# Mutating a minibinder against HssR

The target is the heme response regulator HssR from Vagococcus: MPTILVIDDDRRINEFITIALEQEGFHVISALDGEEGLSIIEKNTIDLIVLDIMMPKVDGWEVASYLQQLNLDLPVLMLSAKGQLEDKLQGFKLGIADYLQKPFLIEELVARIHAILSRYQKGIEEKQVIGNTTLDSGAAQLVVAGVSHNLPKKELKLLQYFWQHTGQVLSREQVLNQVWGLDFEGDGRTLDVHVKRLRDKLISSDLQITSVRGLGYKLEEHVDEKN

The starting design is a helical minibinder of 88 residues: MSEEEREKEEAAFKALLRLLAIYMTSDDKDLKRQILRQLRKILKNYPQLAERFADSYELIKEILKSPEDPEYEEFFEEVREIIRRRRQ

Here is the predicted structure of the unmutated complex.
């Protein structure tokens, strides 16, 4: 059951949105200002924020800026009056998931919430993250410390198999059978070449592929000797 | 009726009453129209609540002496029609 945080200083609008979202099956937490909203975020697991721009003391832009600094990867749907969206570049820099202009229909708010949650759920399921390294299987990309690498088909399959078995030693035979198939007739060094190509892309990664003498290979988190 | 269905129905009835309270205390015309839409949506999904809701409305109307509101009166005629159809 997704948890939605609604931050809007208009008590009646806030309560209406809360009731409507609860009827759609969401768990809702309400805040009447940005400071209360930030306190709730620190104490609770939130899946999406509905955030009004125009609030006294701490406005919606200040809340969004603070959330970006925390790097929480938390989708925000901004509620705005006409004309307050003139600086869309600012919103893009703050990672705003969507905007909804007032006056709005509650059905439109609900539809946008579902769309945002669907995108974030699909993104999480297709993207796997360990430390500073992201494997985007859908895009065939490996992102290491913010640097993107394209993965050819066999490198992608090889890394997916290692990733699924992180911390486990996989024999050369296991890896060849899984990635190239049981009828593979090529040189056994084909695996070693692909492992080298992956290692080159993992140089700055929190992950490494370790050779385990006489046994095979293992993907594991990098052991840092700095204490 | 299952306990889970009973709980959802009671939550829907509480939502009807909360929305009515906002309606009766607000002067925001756009908000009031959206509340009526939400009330209609809930009663479409839970028409069995129409009689219970109508009983609560008559009590609240008597207490608050609501001024005439044509959109509100139209809505309540819809509620009365739901009740009539269920009694057939």
């Amino acid at each position: 059951m997704p948890t939605i945080l609604v931050i809007d200083d208009d008590r009646r609008i806030n309560e209406f949105i809360t009731i409507a979202l609860e009827q759609e099956g969401f768990h809702v937490i309400s805040a009447l200002d940005g400071e209360e909203g930030l306190s709730i975020i620190e104490k609770n697991t939130i899946d999406l924020i509905v955030l009004d721009i125009m609030m006294p003391k701490v406005d919606g832009w200040e809340v969004a800026s603070y959330l970006q600094q925390l790097n929480l990867d938390l989708p925000v749907l901004m509620l705005s009056a006409k004309g307050q969206l003139e600086d869309k570049l600012q919103g893009f820099k703050l990672g705003i998931a969507d905007y909804l202009q007032k006056p709005f229909l509650i059905e439109e708010l609900v539809a946008r919430i579902h769309a945002i949650l669907s995108r974030y759920q699909k993104g999480i399921e297709e993207k796997q993250v360990i430390g500073n390294t992201t494997l985007d299987s859908g895009a065939a990309q490996l992102v290491v410390a913010g640097v993107s690498h394209n993965l050819p088909k066999k490198e992608l399959k090889l890394l997916q198999y290692f990733w699924q078995h992180t911390g486990q030693v996989l024999s050369r035979e296991q890896v060849l059978n899984q990635v190239w198939g049981l009828d593979f007739e090529g040189d056994g060094r084909t695996l070693d070449v692909h492992v080298k190509r992956l290692r080159d892309k993992l140089i700055s990664s929190d992950l490494q592929i370790t050779s385990v003498r006489g046994l095979g290979y293992k993907l594991e988190e990098h052991v840092d000797e700095k204490n | 009726m299952s306990e889970e269905e009973r709980e959802k129905e009671e939550a829907a009835f509480k939502a009807l009453l909360r929305l009515l309270a906002i309606y009766m205390t607000s002067d925001d015309k756009d908000l009031k129209r959206q509340i009526l839409r939400q009330l209609r949506k809930i009663l479409k999904n839970y028409p069995q609540l129409a009689e219970r809701f109508a009983d609560s409305y008559e009590l609240i109307k008597e207490i608050l002496k609501s001024p005439e509101d044509p959109e509100y009166e139209e809505f309540f005629e819809e509620v009365r029609e739901i009740i009539r159809r269920r009694r057939q």

It sits lightly on the target, with its only steady contact made by R18, on helix 1, against target I19. All structures and binding effects here are computed estimates that experiments would have to confirm.

Each variant is built from and compared with the current lead, the best design so far. Residues belong to the binder unless marked as the target's.

## A12->L/Q38->V

Neither A12 on helix 1 nor Q38 on helix 2 has a steady partner on the target. The model predicts impaired binding for A12->L/Q38->V. The variant has no reliable pose, so contacts cannot explain the loss, and the starting design remains the current lead.

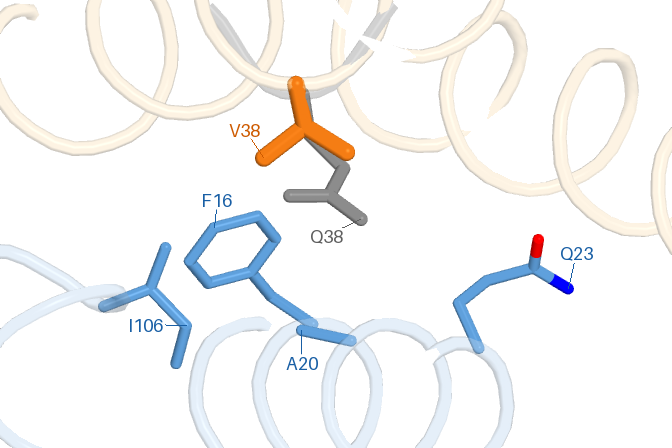
Q38->V is overlaid on the earlier pose, with the old side chain gray, the new one orange, and target F16, A20, Q23 and I106 blue. Here and below, any dashes link polar atoms that lie close in one sampled model; the text goes by what most predictions agree on, which may be fewer bonds.

## A15->L/I22->K

Both positions lie on helix 1, where A15 makes no lasting contact and I22 grazes target I19. On this prediction, A15->L/I22->K would make binding weaker. Its placement is uncertain. Putting a charge near a hydrophobic target residue may be costly, though the larger leucine could also contribute.

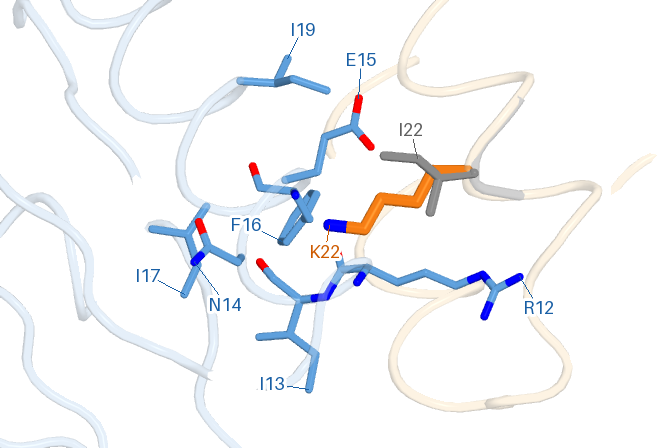
I22->K is overlaid on the earlier pose near target R12, E15, F16 and I19.

## R18->M/S26->T

R18 rests against target I19, while S26, in the loop after helix 1, has no steady contact. Following R18->M/S26->T, the binder is expected to bind less tightly. No dependable pose emerges, plausibly because the design's one foothold has been altered.

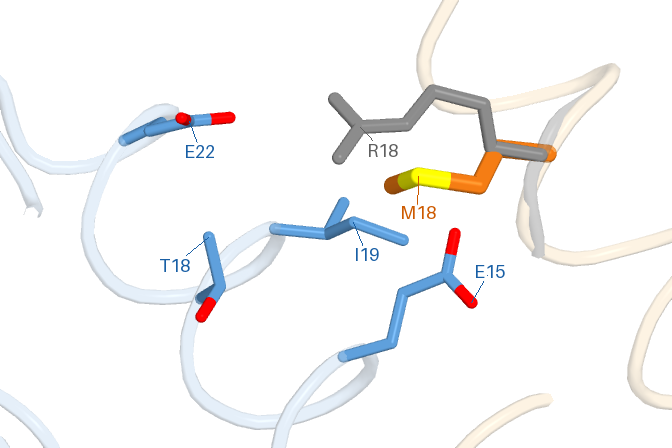
R18->M is overlaid on the earlier pose beside target E15, T18, I19 and E22.

## R18->I/L31->A

Here R18, the partner of target I19, becomes isoleucine, and L31, not yet a steady contact on helix 2, is shortened. Compared with the current lead, the variant's predicted binding is worse, and its pose is unresolved. Both hydrophobic replacements of R18 remove a positive charge near target glutamates, which may matter, but neither is tested alone.

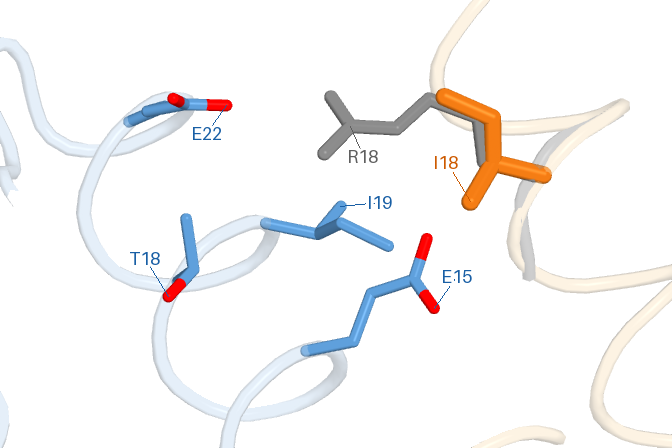
R18->I is overlaid on the earlier pose beside target E15, T18, I19 and E22.

## Q34->V/Q38->F

These two helix 2 glutamines have no consistent contact with the target. Q34->V/Q38->F is expected to weaken the complex. The model cannot place the variant reliably. Simply making this face more hydrophobic seems insufficient, and valine's low preference for helices may add a cost.

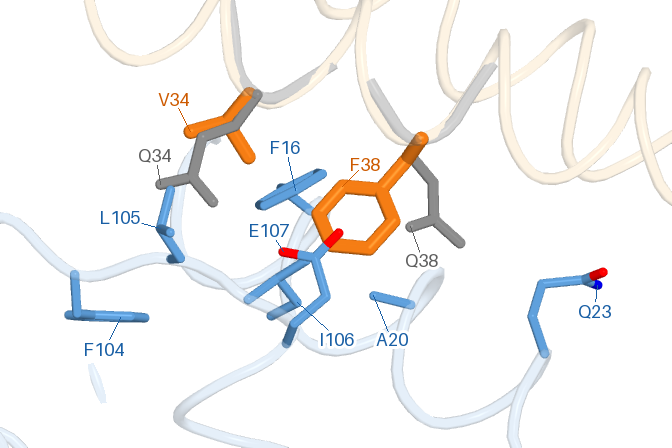
Q34->V/Q38->F is overlaid on the earlier pose near target F16, A20, F104 and I106.

## L19->I/R37->K

L19 on helix 1 and R37 on helix 2 lack steady contacts, and each receives a chemically similar replacement. After L19->I/R37->K, the modelled binder holds on more loosely than the current lead does. There is no trustworthy pose to show why, although even conservative mutations change a side chain's shape and reach.

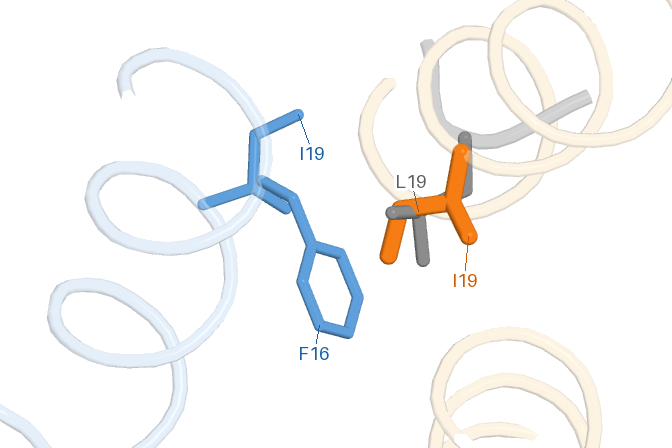
L19->I is shown with target F16 and I19.

## E7->R/Q34->M

This variant reverses the charge of E7 on helix 1 and puts methionine in place of Q34, neither of which engages the target steadily. The computed result is impaired binding. With no settled pose, the cause stays open, and the starting design is still the current lead.

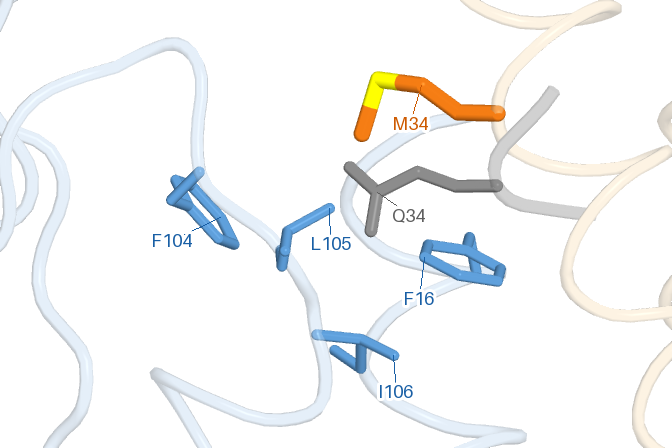
Q34->M is overlaid on the earlier pose near target F16, F104, L105 and I106.

## Q34->M/K41->I

Q34 and K41 are polar helix 2 residues without steady target partners. On this prediction, Q34->M/K41->I would make binding stronger, and both mutations enter the current lead.

The pose shifts. M34 lies against target F16, P103 and F104, while I41 only brushes target E107. Elsewhere, R18 gains a salt bridge to target E15 and D30 meets target P103, although D28 approaches the like charge of target D10. Flexible, nonpolar methionine probably suits this cluster of rings. Yet Q34->M lost ground alongside E7->R, so the accompanying mutation matters and methionine cannot take sole credit.

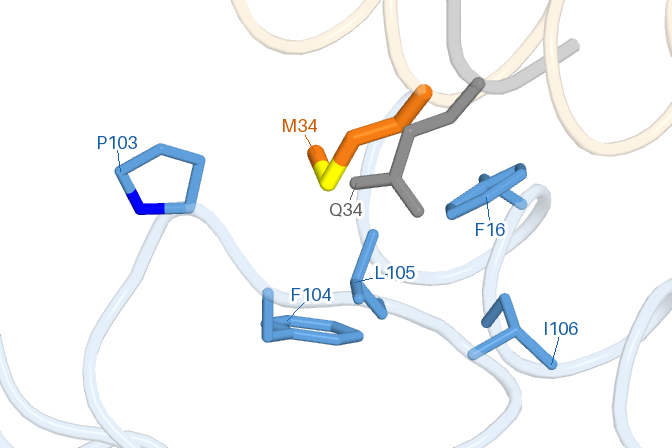
Q34->M is shown with target F16, P103, F104, L105 and I106.

## R37->E/D55->G

In the new lead, R37 leans on target L105 and forms a salt bridge with target E107, while D55 on helix 3 has no steady contact. Following R37->E/D55->G, the binder is predicted to bind far less tightly, and no reliable pose remains. Charge reversal removes the salt bridge and glycine may destabilize helix 3, but this pair cannot separate those effects.

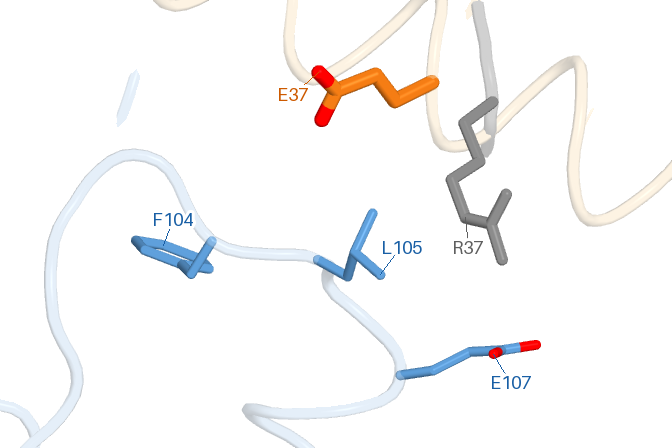
R37->E is shown with target F104, L105 and E107.

## T25->K/Q38->E

T25, at the end of helix 1, makes a backbone hydrogen bond to target R12, and Q38 now lies against target F16. The variant's computed binding is judged far worse than the current lead's. Its placement is uncertain, but both new charges look awkward: lysine could repel target R12, and glutamate is costly to bury against an aromatic ring.

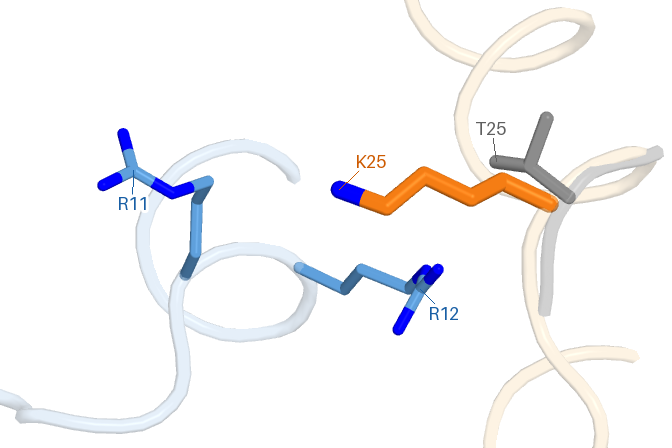
T25->K is overlaid on the earlier pose beside target R11 and R12.

## S26->N/D30->F

S26 lightly touches target R12, and D30 on helix 2 rests on target P103. S26->N/D30->F is expected to weaken the complex greatly. No clear pose is found. Phenylalanine may be too bulky beside the target's loop, or asparagine may disturb the binder's own.

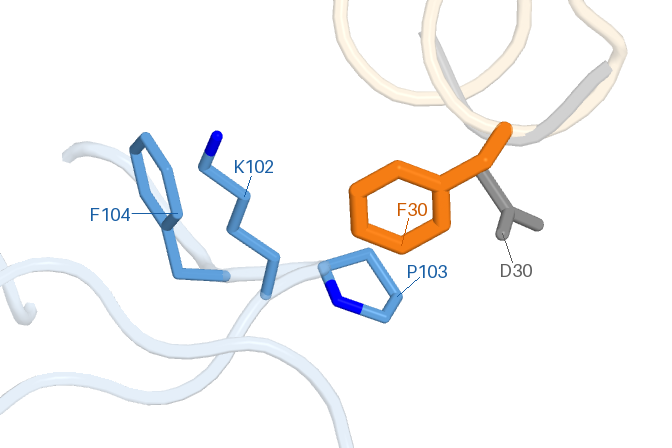
D30->F is overlaid on the earlier pose near target K102, P103 and F104.

## A12->S/S26->T

A12 just reaches target Q23, as S26 does target R12. After A12->S/S26->T, the binder is predicted to hold on more tightly than the current lead does, and both mutations are carried forward.

The new residues keep the same faint contacts, while I42 on helix 2 settles against target Q23. The contacts at the mutated sites do not explain the gain; a subtle adjustment in seating is one possibility.

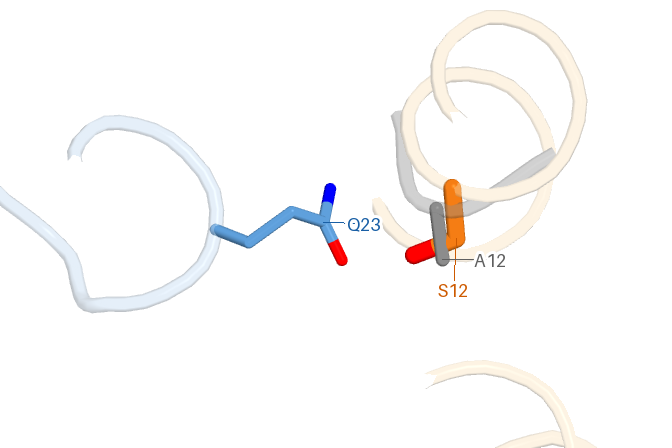
A12->S is shown with target Q23.

## T26->P/D30->P

T26 skims target R12, and D30 sits against target P103. The model predicts impaired binding for this double proline variant.

P26 makes a backbone hydrogen bond to target R12, and D28 gains a salt bridge to the same arginine. However, T25 loses its hydrogen bonds to it, and P30 has no steady contact. Proline restricts the backbone and may reshape this turn, with the new interactions apparently failing to repay the losses.

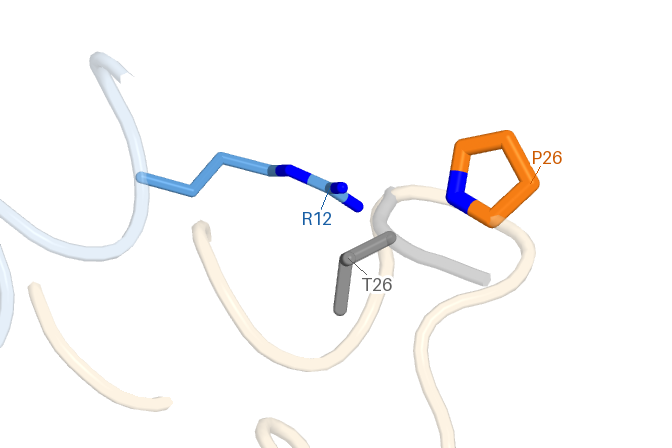
T26->P is shown with target R12.

## T25->A/T26->K

T25 hydrogen-bonds to target R12 through both backbone and side chain, while T26 touches it only lightly. On this prediction, T25->A/T26->K would make binding much weaker. The pose becomes unreliable. Alanine lacks threonine's hydroxyl and lysine brings a positive charge near the arginine, so either could undermine this polar contact.

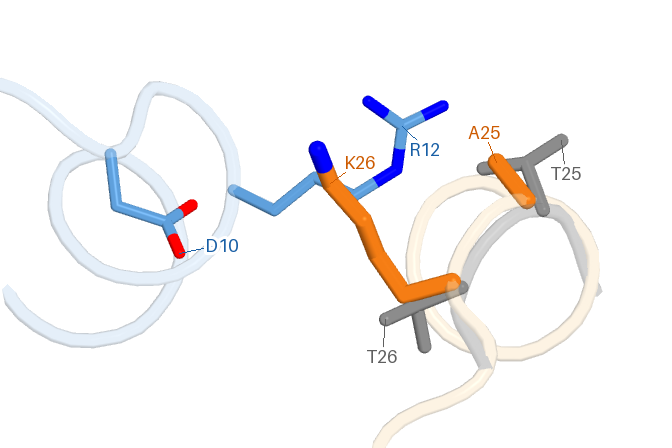
T25->A/T26->K is overlaid on the earlier pose near target D10 and R12.

## R37->E/Q38->L

R37 contacts target L105 and pairs with target E107, while Q38 lies against target F16 and A20. Following R37->E/Q38->L, the binder is expected to bind far more tightly, and this variant becomes the current lead.

E37 has no steady target contact, and L38 keeps the glutamine's partners. Leucine probably covers that nonpolar surface without the cost of burying an amide. Valine and phenylalanine appeared here in losing variants, but with different shapes, different accompanying mutations and the earlier pose. Although neither mutation is isolated, the R37 salt bridge is evidently dispensable in this setting, which casts suspicion on D55->G in the earlier pairing.

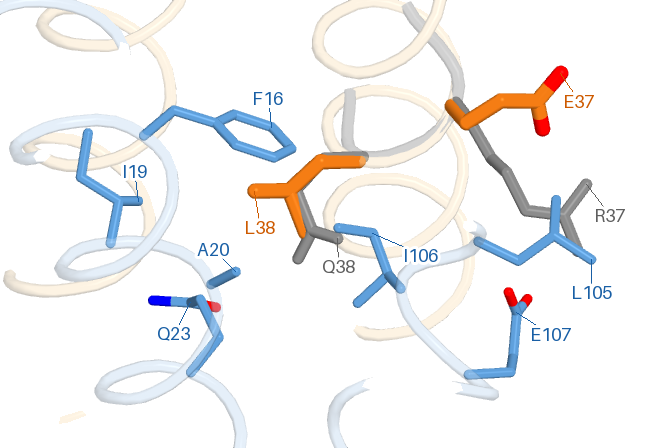
R37->E/Q38->L is shown with target F16, A20, L105 and E107.

## I22->A/L31->I

I22 lies along target R12 and E15, and L31 meets target R12 and F16. Against the current lead, this variant's predicted binding is far worse. It has no dependable pose. Alanine likely leaves a gap, while isoleucine branches closer to the backbone than leucine and may fill the space poorly.

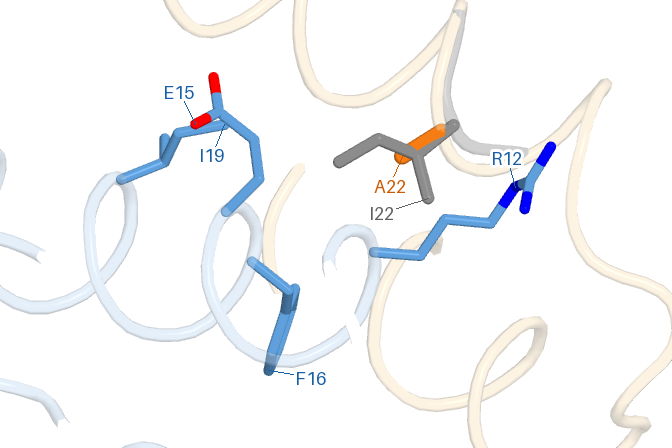
I22->A is overlaid on the earlier pose near target R12, E15, F16 and I19.

## A15->P/L19->F

A15 grazes target I19 and Q23, and L19 nestles against target F16 and I19. A15->P/L19->F is expected to weaken the complex severely. The model finds no convincing placement. Proline may kink helix 1, and phenylalanine may crowd a site that leucine already fills.

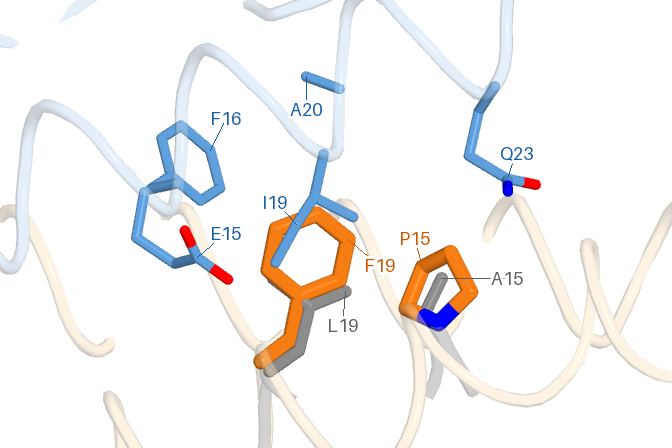
A15->P/L19->F is overlaid on the earlier pose near target F16, I19, A20 and Q23.

## I60->F/L64->F

I60 and L64 sit on helix 3 and have no steady contact with the target. After I60->F/L64->F, the modelled binder holds on far more loosely than the current lead does, with no reliable pose. Interface contacts do not explain this. The larger rings may disrupt the binder's own packing, which positions its binding helices.

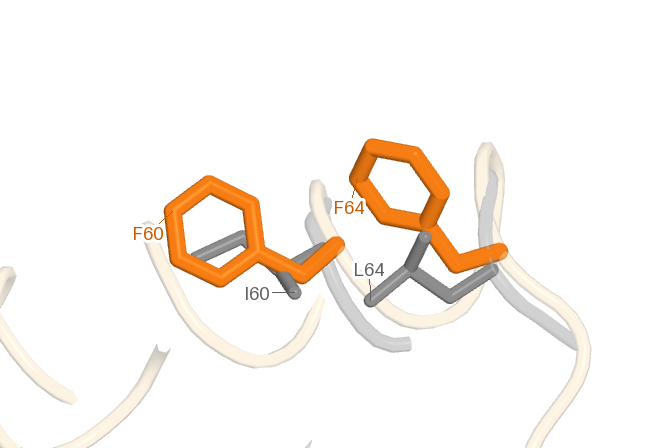
I60->F/L64->F is overlaid on the earlier pose, with no target residue close enough to draw.

## The resulting design

The best design overall carries A12->S/S26->T/Q34->M/R37->E/Q38->L/K41->I: MSEEEREKEEASFKALLRLLAIYMTTDDKDLKRMILELLRIILKNYPQLAERFADSYELIKEILKSPEDPEYEEFFEEVREIIRRRRQ

Its predicted binding is far better than that of the starting design, and its interface is modelled with confidence.

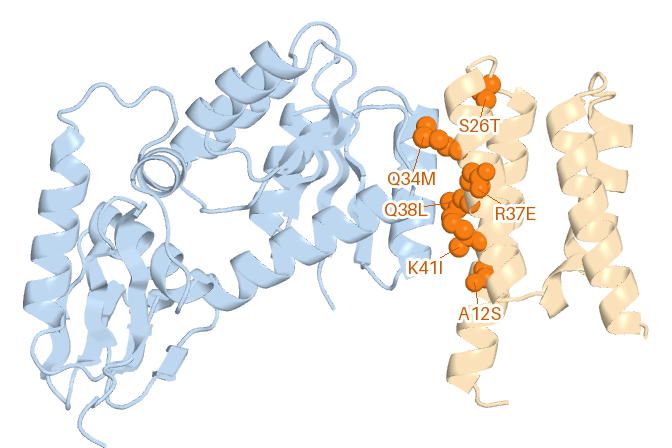
The final complex shows the target in pale blue and the binder in pale orange, with side chains that differ from the start as orange spheres.

## What this target wants from a binder

The predictions favor a nonpolar center around target F16, supplied by L19, L31, M34, I35 and L38. Flexible methionine at position 34 also reaches target P103 and F104, and leucine at 38 extends the cover to target A20. Around this center, I22 provides aliphatic bulk against target R12 and E15, I42 meets target Q23, and the compact D30 rests on target P103.

At the rim, the models favor matched polar groups. Arginine at 18 forms salt bridges with target E15 and E22 while lying on target I19. Threonine at 25 hydrogen-bonds to target R12, and in the final model serine at 12 does so to target Q23.

Because the mutations come in pairs, the cautions are inferences. The predictions argue against replacing R18 with a hydrophobic residue, shrinking I22, and placing lysine near target R12 or glutamate against target F16. They also disfavor prolines in the binding helices or their connecting loop, bulky rings at positions 19 and 30, and changes that may unsettle helix 3.